Side-chain edits in a nanobody modelled against an Acetobacteraceae dTMP kinase

The target, a dTMP kinase from Acetobacteraceae or possibly one domain of it, had the sequence: MTKGLFVTLEGSEGVGKSTQLRLLQSALASLGHDVLTTREPGGSPGAEDLRQLLLFGKNPLSLRSEILTHFAARADHLDNMITPALARGQIVVCDRFTDSTMAYQGYGRAEGDPDVLDLIARLQNQLGQDPDVTFLLEAPRNVARLRLAARGAPVDRYEQSDE

The starting binder, a nanobody, had the sequence: QVQLVESGGGLVQAGASLRLSCAASGSIDDDYIVGIGWYRQAPGKQRELVAAIVVILGLTNYADSVKGRFTISRDRAKNMVYLQMNSLKPEDTAVYYCNFLFIYDYEEENSWGQGTQVTVSS

The predicted pose of the binder on its target:
């Protein structure tokens, strides 16, 4: 049985990731591959509950707690959705993964504190499943803002951006 | 504009080999290529994928009917794509098309050649 491939997409919110995800999925299907799309935080039912807490929770979390919660969701997502799909030979395309946690919590909230970056790296090592390929998507900020507004998506605590 | 020209088709007997070539010219930016494929269409049938290179992922894929007999390859420096076809069968008779699949900005773009006929007699 051919093992699947784990692909992640990274980039700022509103850079057209959902459009690029759909185009990538269509293109890979036309080339004969079975593709599962997902996103983080979320994907599996347990991870979706944790997503609600992380993005829309009423009370702030400490930085350490926030990082650990992201990794709890990531573990559930891997165990219940991603790893089984890869075992079936599917290509999994996941919108955000540990690189997002490094960017937002590590370099963002922690301002690059080496101890926090090390915590994230050690947590990722414990998961044992790295992406095989990561695509970084970039777009001008003005274009990204217009597309987000057109979709009507709820604003979460992580969509703040510094221009 | 990307232009694709297939060549190498012809009439052959069952069991023979052919090598199809696809010459790509024009404004080609490898950073935007998702995949490169060979498709075929027999009379009265729908066009089907024969072999593909998923450039962005480094994968190759073959239709079950051609696995072990056909090999897709690319010479990036020459902008050439090849399909080596061994142990040809009458069922392989079709027009063969080369395809480049691009994604840039917000659009998918397919480039197709005009095709080359392969006829395999029994």
């Amino acid at each position: 049985m051919t093992k699947g491939l784990f692909v992640t997409l990274e980039g700022s919110e509103g850079v057209g990731k959902s459009t690029q995800l759909r185009l990538l999925q269509s293109a890979l299907a036309s080339l004969g591959h079975d593709v599962l799309t997902t996103r983080e935080p979320g994907g599996s039912p347990g991870a979706e509950d944790l997503r609600q807490l992380l993005l829309f929770g009423k009370n702030p979390l400490s930085l350490r707690s926030e990082i650990l919660t992201h990794f709890a969701a990531r573990a559930d997502h891997l165990d219940n959705m991603i790893t089984p799909a890869l075992a079936r030979g599917q290509i999994v395309v996941c919108d955000r993964f540990t690189d997002s946690t490094m960017a937002y919590q590590g370099y963002g909230r922690a301002e690059g504190d080496p101890d926090v970056l090390d915590l994230i790296a050690r947590l990722q090592n414990q998961l044992g499943q790295d992406p095989d390929v990561t695509f970084l998507l970039e777009a001008p900020r003005n274009v990204a803002r217009l597309r987000l507004a057109a979709r009507g998506a709820p604003v979460d605590r992580y969509e703040q951006s510094d221009e | 504009q990307v232009q694709l020209v297939e060549s190498g088709g012809g009439l052959v007997q069952a069991g023979a080999s052919l090598r199809l070539s696809c010459a790509a010219s024009g404004s080609i930016d490898d950073d935007y290529i998702v995949g490169i494929g060979w498709y075929r269409q027999a009379p009265g049938k729908q066009r089907e994928l024969v072999a593909a290179i998923v450039v962005i992922l480094g994968l190759t894929n073959y239709a079950d009917s051609v696995k072990g007999r056909f090999t897709i390859s690319r010479d990036r420096a020459k902008n050439m794509v090849y399909l080596q076809m061994n142990s040809l069968k009458p069922e392989d008779t079709a027009v063969y098309y080369c395809n480049f699949l691009f994604i840039y900005d917000y659009e998918e773009e397919n480039s197709w050649g005009q095709g080359t006929q392969v006829t395999v007699s029994s």

The site combined a helical face of the target (T19 to L31), the following loop (G32, H33), hydrophobic strand residues (L5, V7, I91, V133, F135) and a loop bearing N142, V143 and L146. Initially, the binder's L49, A52, V54 and L101 surrounded target L31, while its CDR2 residues I56 and L57 reached the strands. Numbering is sequential along each chain, not by an antibody scheme. All structures and binding effects were computed from models, and none was measured. Each step edited the incumbent, the best design up to that point.

Carrying L59I and N61P in CDR2, the binder was predicted to be severely impaired relative to the starting design. L59 had rested against target H33, and N61 had touched H33 while hydrogen-bonding to the backbone of target L31 and G32. The variant could not be placed reliably. Proline lacks the amide that made those bonds and constrains the backbone, although this pair alone could not apportion the loss.

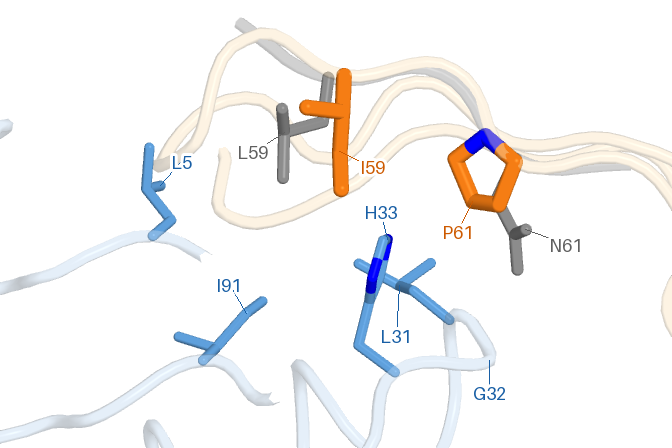
N61P and L59I, with the variant overlaid on the earlier pose, near target L31, G32 and H33 (old side chains gray, new ones orange, target residues blue). Only one of the repeated predictions is pictured each time, with dashes for its possible hydrogen bonds; the text counts only contacts that most of the models share.

For N61A alone, the computed effect on binding was strongly unfavorable, and again no dependable pose emerged. Alanine removes the amide without imposing proline's rigidity, so the asparagine's hydrogen bonds to the target backbone probably anchored CDR2.

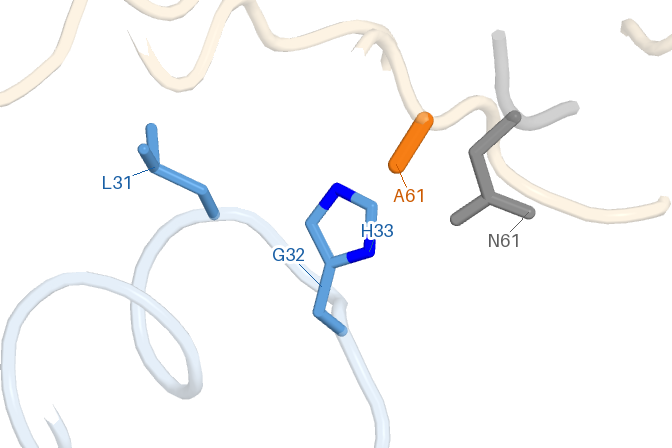
N61A beside target L31, G32 and H33.

The mutant with I56A in CDR2 and Y106R in CDR3 was expected to bind less avidly than the incumbent. I56 had lain against target F135, and Y106 against target T19 and V143. The variant's placement was uncertain. A smaller hydrophobic side chain or the new positive charge could have been responsible.

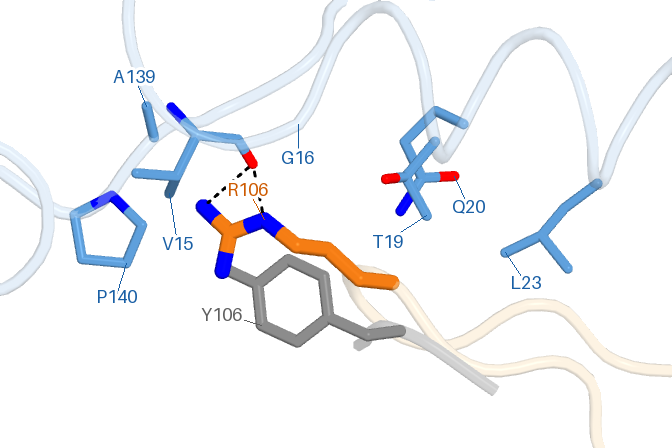
Y106R near target G16, T19, Q20 and L23.

The complex bearing E107R in CDR3 was predicted to be tighter, and this design became the incumbent. Both glutamate and arginine only grazed target L23, while binder N61 gained contact with target G32. These contacts scarcely explained the gain. Reversing a charge within an acidic stretch of CDR3 may have altered the loop's conformation or electrostatics.

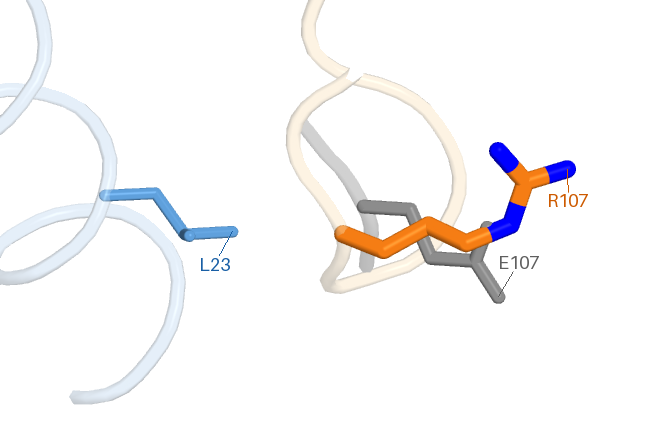
E107R next to target L23.

Carrying D30E in CDR1 and Y106D, the binder was modelled to bind better, and both edits were kept. Binder position 30 had no consistent target contact before or after. Y106 had by then been lying against target G16 and T19, whereas aspartate merely brushed target L23, and binder I103 gained contact with target A27. The aromatic ring was thus dispensable, and its removal may have let CDR3 settle onto the helix, though neither edit was tested alone.

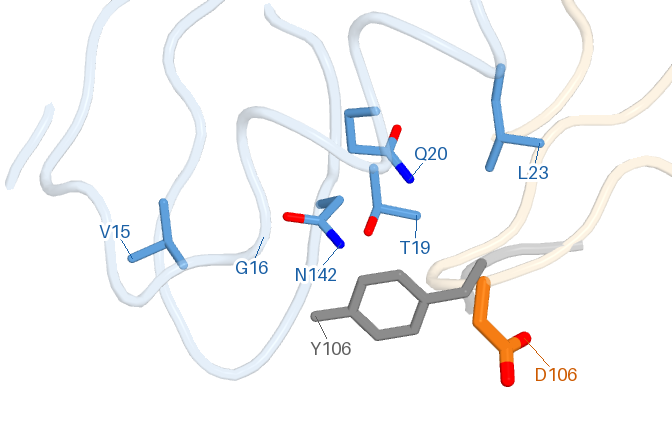
Y106D near target G16, T19, Q20 and L23.

With V54I in CDR2, the binder underperformed the incumbent in the prediction. Valine had contacted target L31. Isoleucine also reached target H33, but binder L59 lost its own contact with that histidine. The extra carbon seemingly crowded a neighbour in an already filled space.

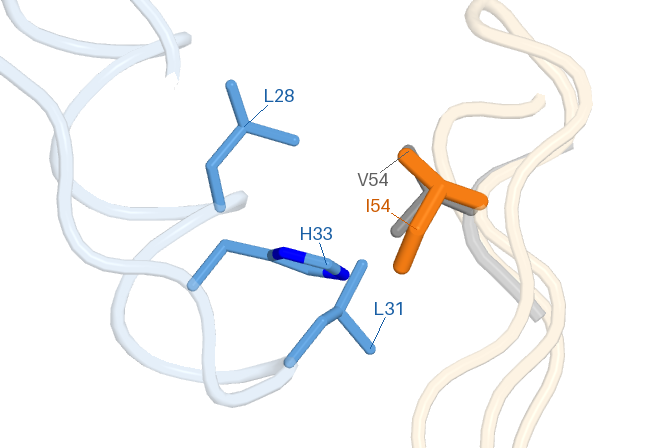
V54I among target L28, L31 and H33.

Carrying I103M and D106I in CDR3, the binder was predicted to be impaired. Methionine exchanged isoleucine's contacts with target L23 and A27 for L24 and L146, and position 106 lost its light touch on L23. Binder V34 gained target A27, but L59 lost target L5, and the backbones of binder Y104 and D105 no longer hydrogen-bonded to target Q20. Either edit may have shifted the loop along the helix.

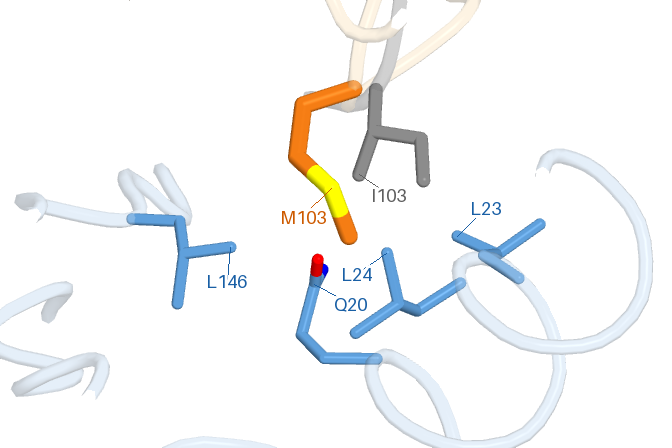
I103M, with the old binder overlaid on the new pose, near target Q20, L23, L24 and L146.

For I56N with D105R in CDR3, the computed effect was unfavorable. Asparagine still met target F135, but offered a polar amide to a hydrophobic ring. Arginine preserved the backbone bond to target Q20 and reached target V143 and A144, while giving up aspartate's hydrogen bond to the backbone of target N142. Either change could account for the decline.

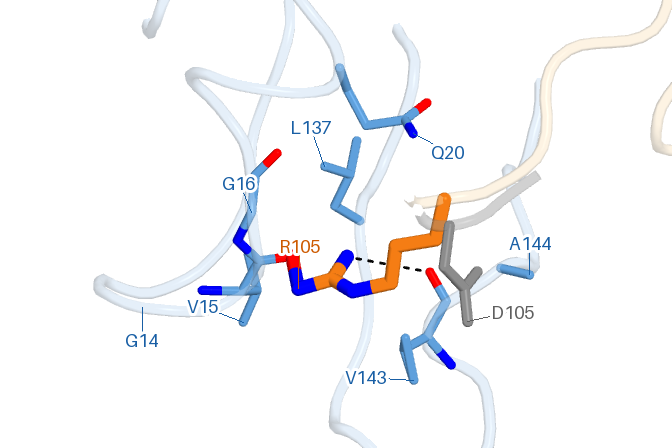
D105R near target Q20, V143 and A144.

The mutant with T60I in CDR2 and L101V in CDR3 was expected to bind about as avidly as the incumbent, and was not adopted. Position 60 lost its marginal contact with target H33, while valine retained leucine's contacts with target A27 and L31. Binder V34 and E108 gained target A27, and I103 gained target L24, perhaps offsetting the loss of Y104's backbone bond to target Q20.

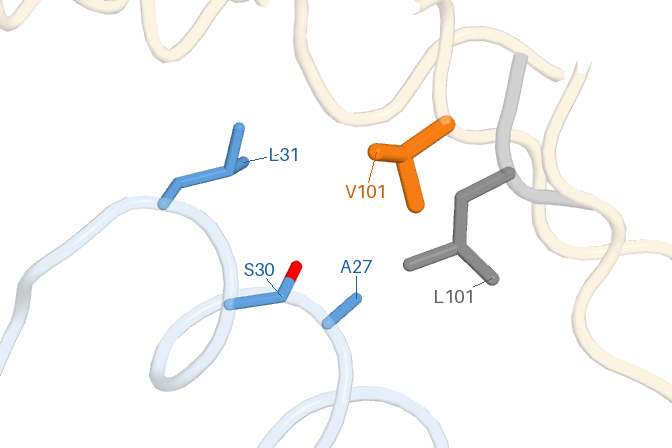
L101V beside target A27, S30 and L31.

The complex bearing I56Y and T60D was predicted to be looser. Tyrosine kept the contact with target F135 and added L146, while aspartate, like threonine, only skirted target H33. The contacts gave no clear cause, but the ring may have been too bulky or the new charge poorly accommodated.

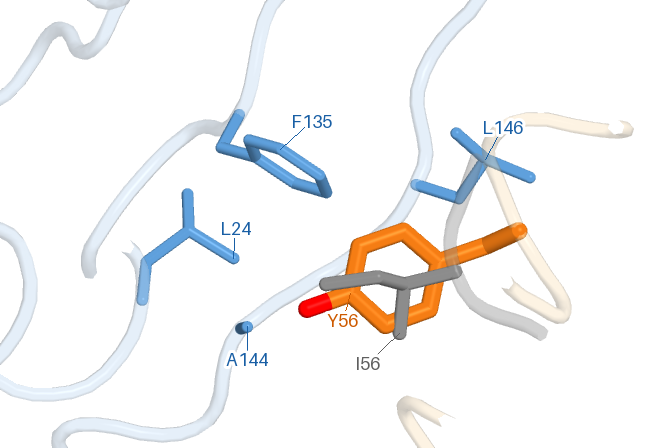
I56Y near target L24, F135 and L146.

Carrying L59F and the CDR3 edit Y104H, the binder was modelled to bind worse. Leucine had fitted among target L5, H33 and I91, of which phenylalanine retained only H33. Position 104 lost its backbone bond to target Q20. Binder L57 also lost target V7 and I103 lost target A27, although V34 gained A27 and D106 gained target T19. Both loops appeared to have been reseated less favorably.

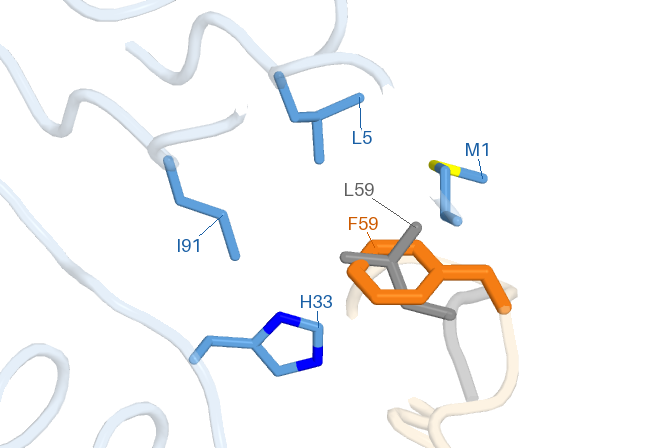
L59F near target L5, H33 and I91.

With R107T, the binder underperformed the incumbent in the prediction. Threonine grazed target L23 as arginine had, but binder I103 lost target A27. Since arginine had also surpassed glutamate, its advantage probably went beyond removing a negative charge, perhaps through an indirect effect on the loop.

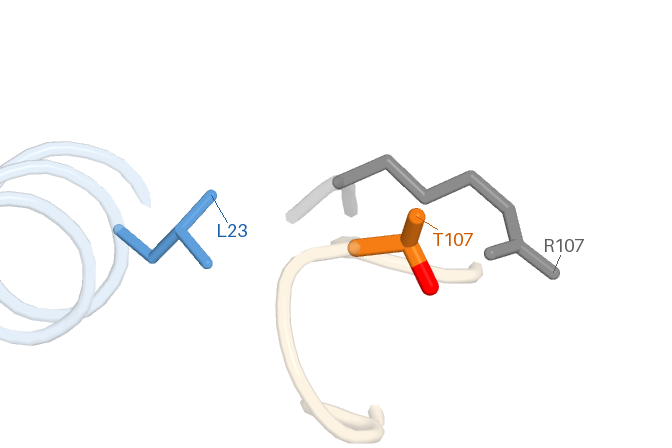
R107T next to target L23.

Carrying V54I and R107A, the binder was predicted to be severely impaired. Isoleucine extended from target L31 to L28 and H33, and binder L59 again lost H33. Alanine kept only the faint contact with target L23. Binder E108 gained a hydrogen bond to the backbone of target A27, while Y104 lost its bond to target Q20. The decline exceeded that for V54I alone, suggesting an added cost of removing the arginine.

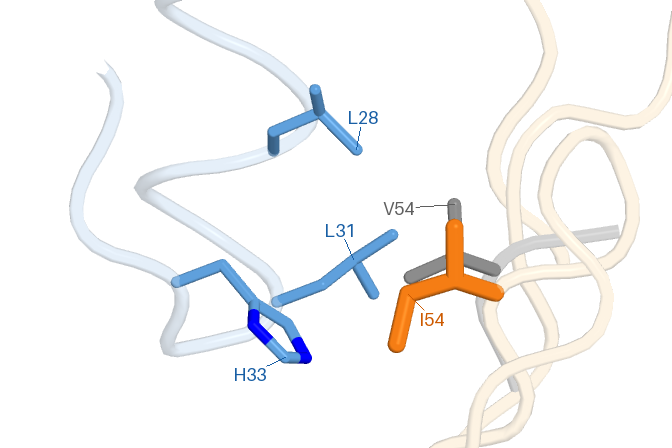
V54I beside target L28, L31 and H33.

For L59I with D106E, the computed effect was roughly neutral, and the incumbent stayed. Isoleucine held target H33 but lost L5 and I91, while glutamate lightly touched target T19 and Q20 as well as L23. Unless the edits offset each other, both were tolerated, which pointed to N61P as the main liability in the first step.

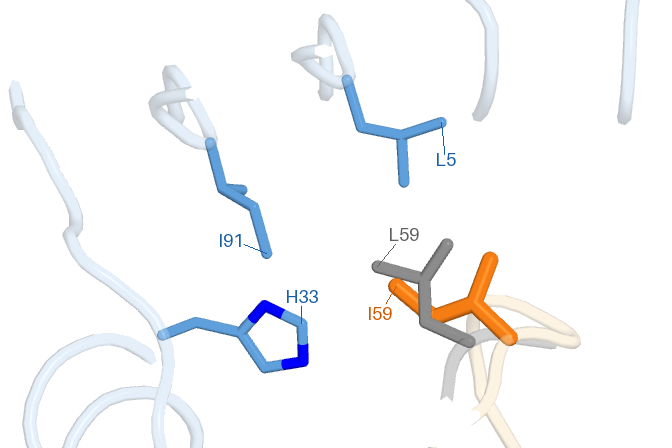
L59I near target L5, H33 and I91.

The mutant with I33L in CDR1 and E108I in CDR3 was expected to bind more avidly, and it became the incumbent. Binder position 33 stayed without persistent target contact. Glutamate had only skimmed target L23, S26 and A27, whereas isoleucine sat firmly against them, and binder I103 gained target L24. Covering this largely nonpolar helical surface plausibly helped, although an indirect contribution from I33L could not be excluded.

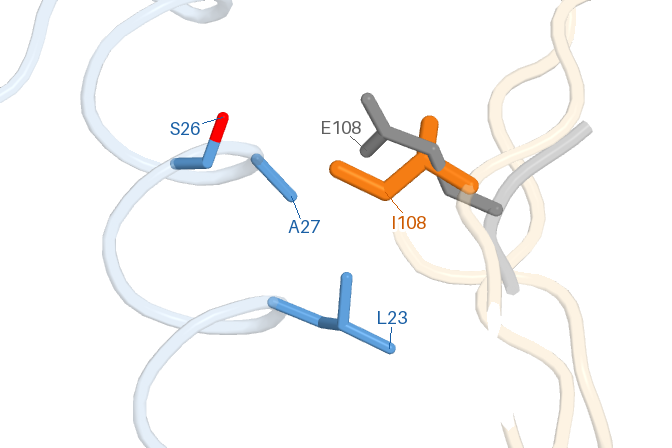
E108I against target L23, S26 and A27.

The best design overall carried D30E, I33L, Y106D, E107R and E108I. It was predicted to bind far better than the start, with a confidently modelled interface, and had the sequence: QVQLVESGGGLVQAGASLRLSCAASGSIDEDYLVGIGWYRQAPGKQRELVAAIVVILGLTNYADSVKGRFTISRDRAKNMVYLQMNSLKPEDTAVYYCNFLFIYDDRIENSWGQGTQVTVSS

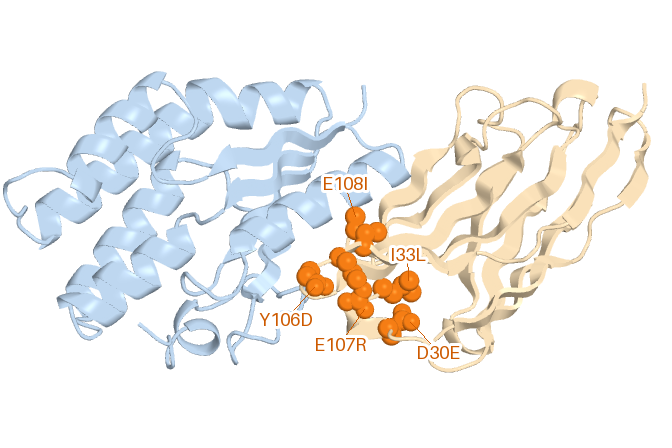
The final complex, with the target pale blue, the binder pale orange and side chains that differ from the start as orange spheres.

The predictions favored a closely fitted aliphatic surface with polar anchors at its edges. Binder L49, A52, V54 and L101 enclosed target L31, while I56, L57 and L59 covered the strands and target H33. Isoleucines at binder positions 103 and 108 suited the helix around target L23 and A27. N61, bonded to the target backbone, was the clearest requirement, and the backbones of Y104 and D105 held target Q20. Arginine was preferred at binder position 107 despite its slight contact, and acidic residues were accommodated at 106. The predictions argued against replacing N61 or R107 and against enlarging V54. Less certainly, since these edits came in pairs, they disfavored small, polar or aromatic replacements for I56, phenylalanine at 59, methionine at 103, histidine at 104 and arginine at 105.